User: The target is an SRPBCC domain-containing protein.

Target sequence: MKQKNISKDRVLEMTEVFNTTPERLFKAWTNEKDFAAWYGPEGFEVTYCKLDVRVGGHWRAGISTGDGEEYWMEGKYIEIIEGEKLVFTFNDGSENKNPDLDTIVIITFSKSGNQTIMNFNQSVFPAVRDRDSHYGGWASAFECLREHVEN

Starting minibinder: SVEDKIQEVIDRLAKRDDEDSKKRAEELRVGLEELKKAPTSLEVFLSAFKIVRALRLVEKLGLFADEEDIELIKEVAQILKKMIINIMFYNNN

Advisor: Every structure and outcome here is a prediction, with no binding measurements behind it.

User: What comes of mutating the binder's lysine 60 to leucine and isoleucine 87 to leucine?

Advisor: Lys60, in helix 3, has no lasting target contact, and Ile87, in helix 4, grazes target Ser133. The prediction is essentially unchanged, so the starting design remains the parent sequence. Leu87 makes a backbone hydrogen bond to Ser133, while Leu60 stays unengaged.

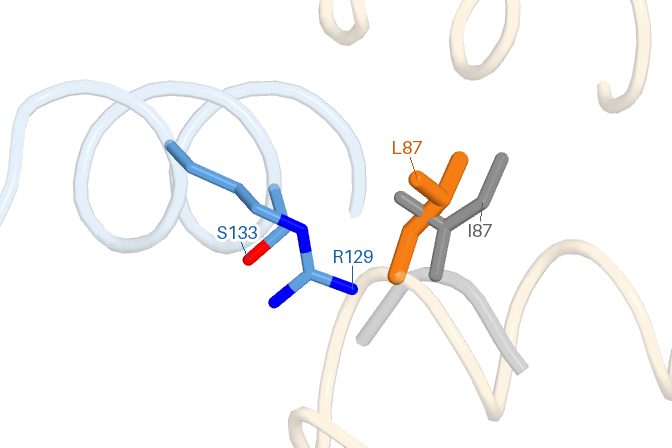
Isoleucine 87 to leucine, with the old side chain gray, the new one orange, and target Arg129 and Ser133 blue. Each close-up shows one of several predicted models, with close polar atoms joined by dashes; only those that persist from model to model count as bonds in the text.

User: And asparagine 93 to glutamine?

Advisor: This loop residue brushes target Arg129. Neither gain nor loss is predicted, and the mutation is dropped. The longer Gln93 makes the same faint contact.

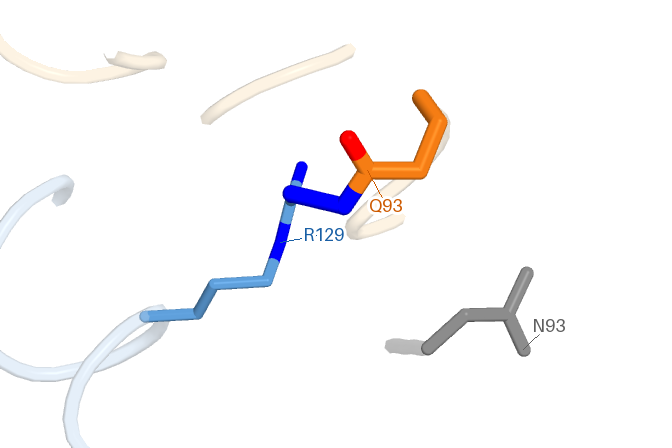
Asparagine 93 to glutamine near target Arg129, with the old binder overlaid on the new pose.

User: What about phenylalanine 49 to leucine, isoleucine 85 to leucine and tyrosine 90 to alanine?

Advisor: Phe49, in helix 3, rests on target Pro41, Gly136 and Ser140. Ile85, in helix 4, meets target Phe44 and Tyr71, and the binder's loop residue Tyr90 also touches Tyr71. This design is a predicted loss. It cannot be placed reliably, perhaps because two contacting rings are gone, though no mutation can be singled out.

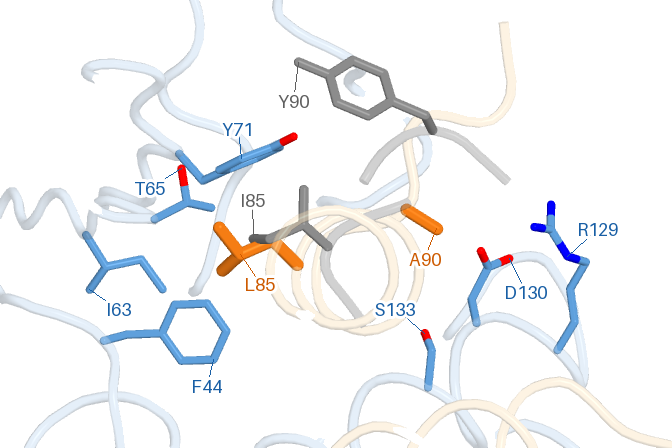
Isoleucine 85 to leucine and tyrosine 90 to alanine, with target residues including Phe44 and Tyr71.

User: Arginine 53 to lysine, glutamine 78 to asparagine and lysine 82 to glutamate?

Advisor: Arg53, in helix 3, forms a salt bridge with target Glu42. In helix 4, Gln78 hydrogen-bonds to target Thr65, while Lys82 pairs with target Asp67 and Glu69 and hydrogen-bonds to Tyr71. A loss is predicted. The binding geometry becomes uncertain; a glutamate facing two acidic residues may be repelled.

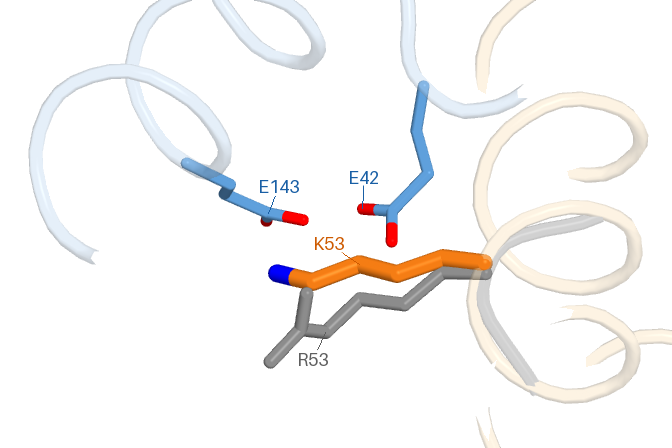
Arginine 53 to lysine, overlaid on the earlier pose, with target Glu42 and Glu143.

User: How about valine 52 to alanine with isoleucine 85 to leucine?

Advisor: Val52, in helix 3, skims target Glu42 and Gly43, and Ile85 lies against target Phe44 and Tyr71. The pair brings a predicted loss. No dependable arrangement emerges. Leu85 appears in two losing designs, so its shape may fit poorly, but neither isolates it.

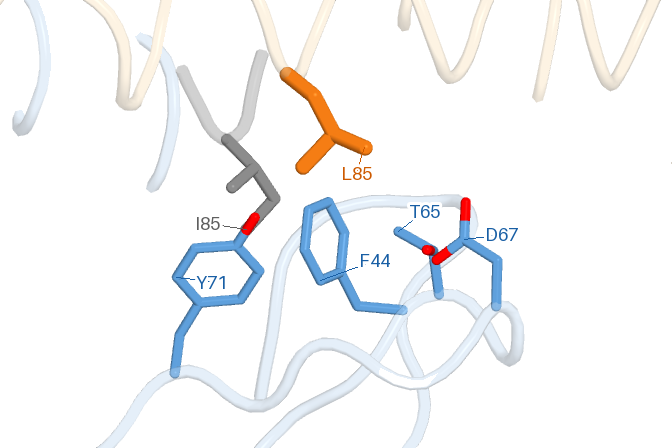
Isoleucine 85 to leucine beside target Phe44 and Tyr71.

User: Leucine 42 to isoleucine, leucine 46 to isoleucine and lysine 60 to glycine?

Advisor: Along helix 3, Leu42 touches target Asp132 and Tyr135, Leu46 touches Tyr135, and Lys60 has no regular partner. Here too the prediction is a loss. The binder's placement is unclear. Glycine and beta-branched residues favor helices less, so the helix itself may suffer.

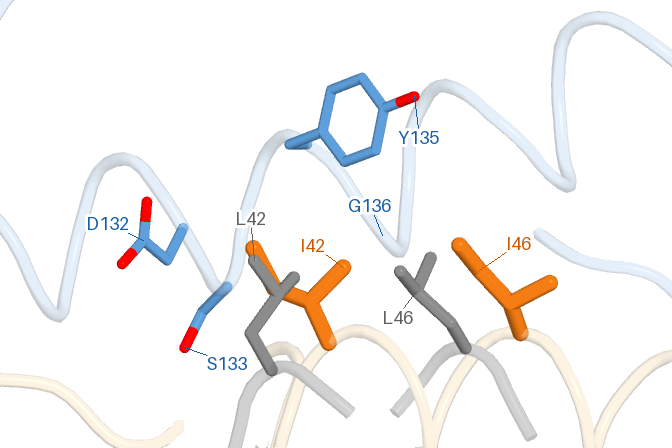
Leucines 42 and 46 to isoleucine near target Asp132 and Tyr135.

User: What about phenylalanine 45 to methionine and arginine 56 to histidine?

Advisor: Both sit in helix 3, Phe45 against target Ser133 and Arg56 in a salt bridge with target Glu42. The result is a large predicted gain, and this becomes the parent sequence. Met45 reaches target Gly136 as well as Ser133, while His56 leans on Glu42 without the bridge. Flexible methionine may follow the target helix better than a rigid ring, though either mutation could be responsible.

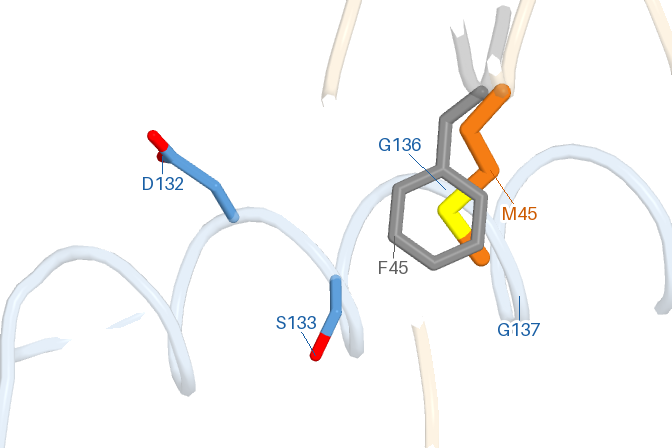
Phenylalanine 45 to methionine beside target Ser133 and Gly136.

User: Phenylalanine 49 to leucine, arginine 53 to leucine and isoleucine 87 to methionine?

Advisor: Phe49 now covers target Pro41, Gly136, Gly137 and Ser140. Arg53 touches target Glu42 and bridges to Glu147, and Ile87 grazes target Ser133. A large predicted loss follows. Leu49 misses Gly137 and Leu53 loses the salt bridge. Those losses may outweigh Met87's backbone hydrogen bond to Ser133 and binder Met88's added contacts with Pro41 and Gly137.

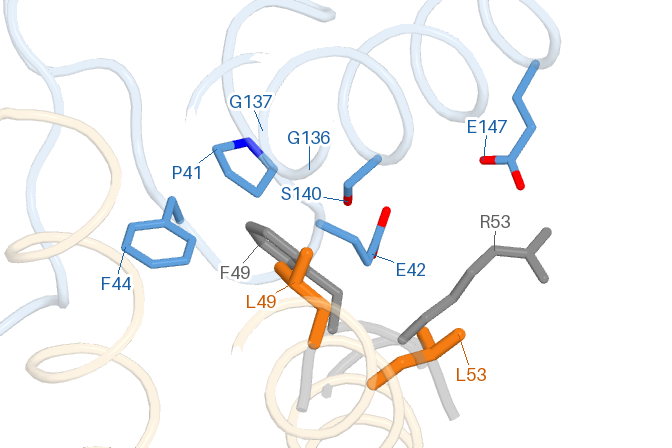
Phenylalanine 49 and arginine 53 to leucine, with target Pro41, Glu42, Gly137 and Glu147.

User: What does lysine 82 to alanine do?

Advisor: Lys82 still engages target Asp67, Glu69 and Tyr71. Trimming it gives a predicted loss. Ala82 reaches none of them, and the binder's hydrogen bonds from Gln78 to target Thr65 and from Lys81 to target Gly43 also vanish. A positive charge probably suits this acidic loop, consistent with the earlier glutamate design.

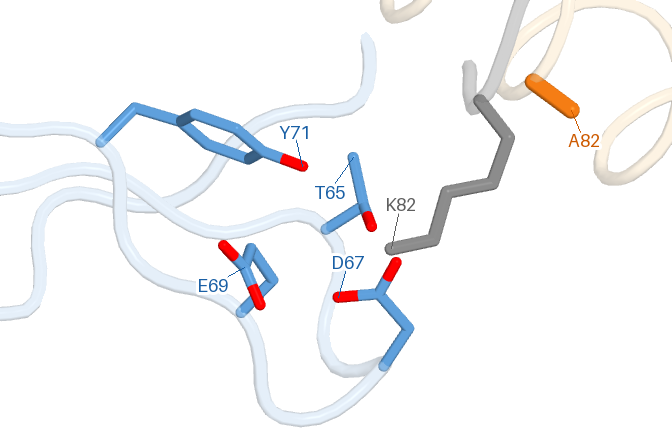
Lysine 82 to alanine near target Asp67, Glu69 and Tyr71.

User: And leucine 46, valine 52 and isoleucine 87, each to threonine?

Advisor: Leu46 rests on target Tyr135, Val52 skims target Glu42 and Gly43, and Ile87 brushes target Ser133. Together the mutations produce a predicted loss. Thr46 loses its contact, Thr52 hardly reaches Glu42, and Thr87 makes a backbone hydrogen bond to target Arg129. Binder Met45 also leaves Gly136, so reduced packing along helix 3 is a plausible cause.

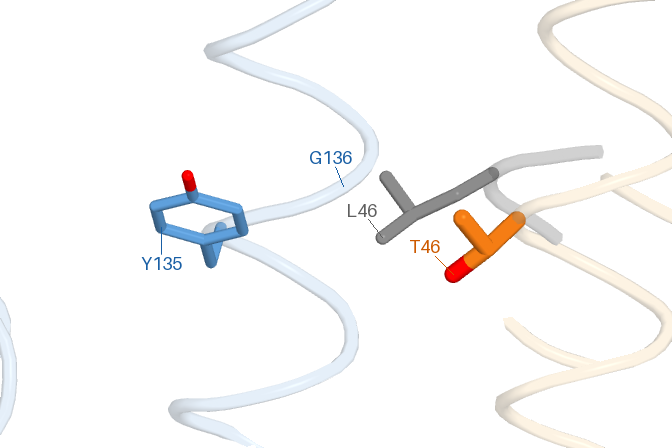
Leucine 46 to threonine beside target Tyr135 and Gly136.

User: Valine 44 to lysine, histidine 56 to arginine and isoleucine 85 to valine?

Advisor: Val44, in helix 3, has no consistent target contact, His56 leans on target Glu42, and Ile85 meets target Phe44 and Tyr71. A predicted gain makes this the parent sequence. Arg56 bridges to both Glu42 and target Glu147, Val85 keeps both aromatic contacts, and Lys44 has no steady partner. The salt bridges may explain the gain, despite lost hydrogen bonds from binder Gln78 and Lys81. Arginine's return also hints that Met45 drives the earlier gain.

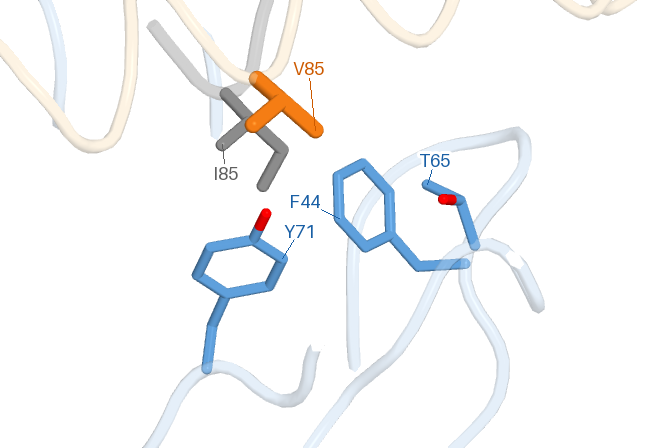
Isoleucine 85 to valine with target Phe44, Thr65 and Tyr71.

User: How does valine 52 to leucine fare?

Advisor: Val52 now sits against target Glu42. The mutation yields a predicted gain and joins the parent sequence. Leu52 only grazes Glu42, so the contacts do not explain the result.

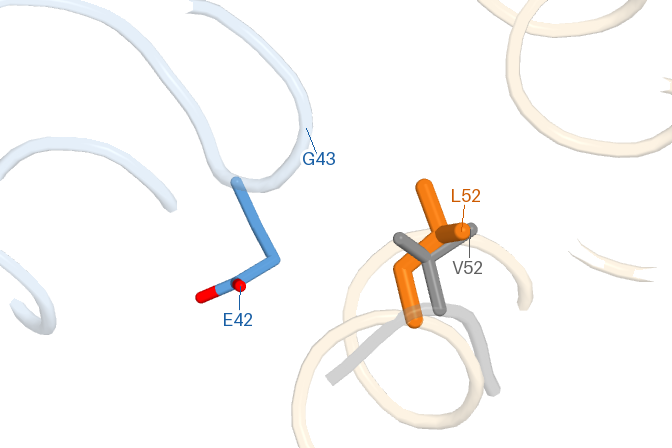
Valine 52 to leucine near target Glu42 and Gly43.

User: And valine 85 to histidine?

Advisor: Val85 nestles against target Phe44 and Tyr71. The predicted loss is large. His85 touches and hydrogen-bonds to Tyr71 but leaves Phe44, as does binder Phe89, and binder Met88 loses target Pro41. A bulkier, polar ring probably disrupts this hydrophobic cluster.

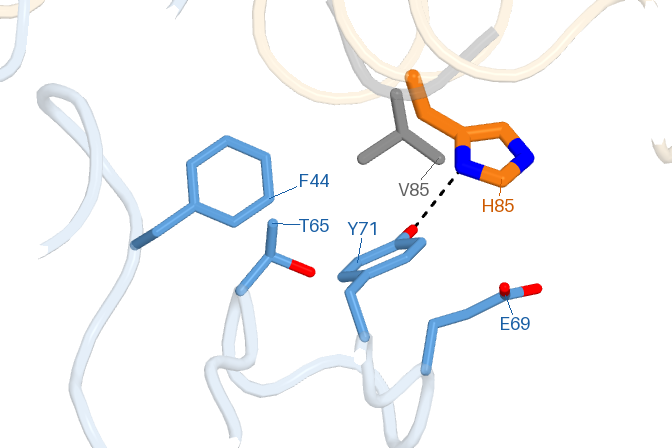
Valine 85 to histidine beside target Phe44 and Tyr71.

User: Proline 39 to glycine?

Advisor: Pro39 lies in a loop with no persistent target contact. The prediction stays about level, and the parent sequence stands. Gly39 is equally unengaged. Elsewhere, binder Asn91 gains a backbone hydrogen bond to target Arg129, while binder Leu46 loses target Gly136.

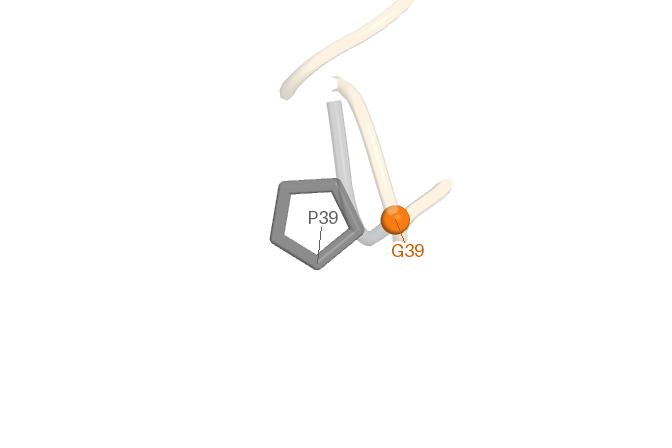
Proline 39 to glycine, with no target residue near enough to draw.

User: What about phenylalanine 89 to leucine?

Advisor: Phe89, in helix 4, lies against target Phe44 and Tyr71. This mutation comes out as a predicted loss. Leu89 keeps only Tyr71, suggesting that the larger ring is needed to span both.

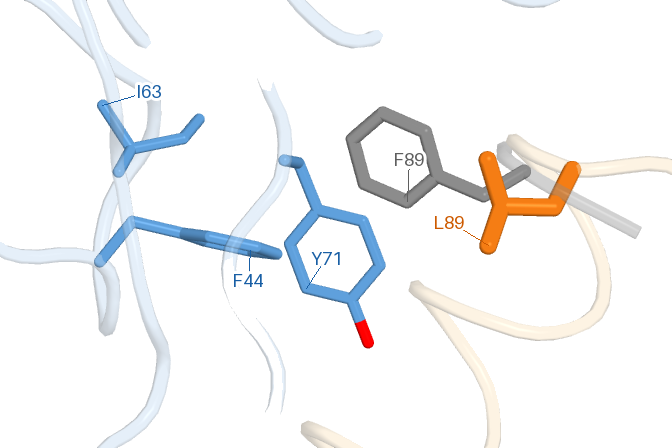
Phenylalanine 89 to leucine with target Phe44, Ile63 and Tyr71.

User: Which design is best overall?

Advisor: The current parent sequence, a large predicted gain over the start, with a confidently modelled interface. It carries valine 44 to lysine, phenylalanine 45 to methionine, valine 52 to leucine and isoleucine 85 to valine.

Final sequence: SVEDKIQEVIDRLAKRDDEDSKKRAEELRVGLEELKKAPTSLEKMLSAFKILRALRLVEKLGLFADEEDIELIKEVAQILKKMIVNIMFYNNN

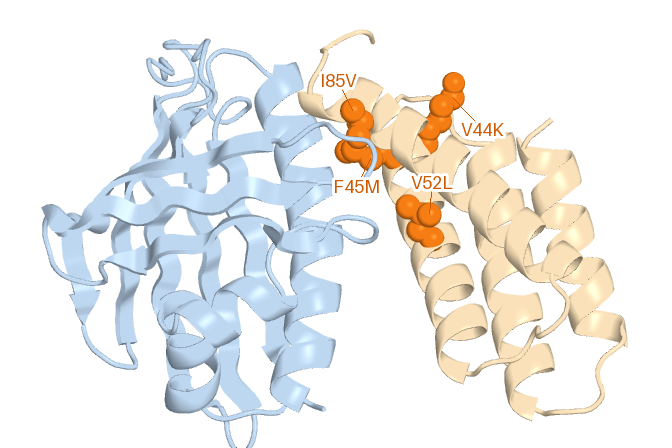
The final complex, with the target pale blue, the binder pale orange and the changed side chains as orange spheres.

User: What does this target want from a binder?

Advisor: On binder helix 3, the predictions favor nonpolar Leu42, Met45, Leu46 and Phe49 against the target helix from Asp132 to Ser140. They also favor leucine at 52, and arginines at 53 and 56 facing target Glu42 and Glu147. Except for Leu52, that evidence comes from combined mutations.

On helix 4, they favor a compact, beta-branched residue at 85 and an aromatic ring at 89 against target Phe44 and Tyr71, with binder Lys81, Ile84 and Met88 packing alongside. Lysine is preferred to alanine at 82, although its salt bridges are not among the final contacts.

The predictions argue against histidine at 85 and leucine at 89 and, less directly, against leucine at 49, 53 or 85, beta-branched residues at 46 and a negative charge at 82.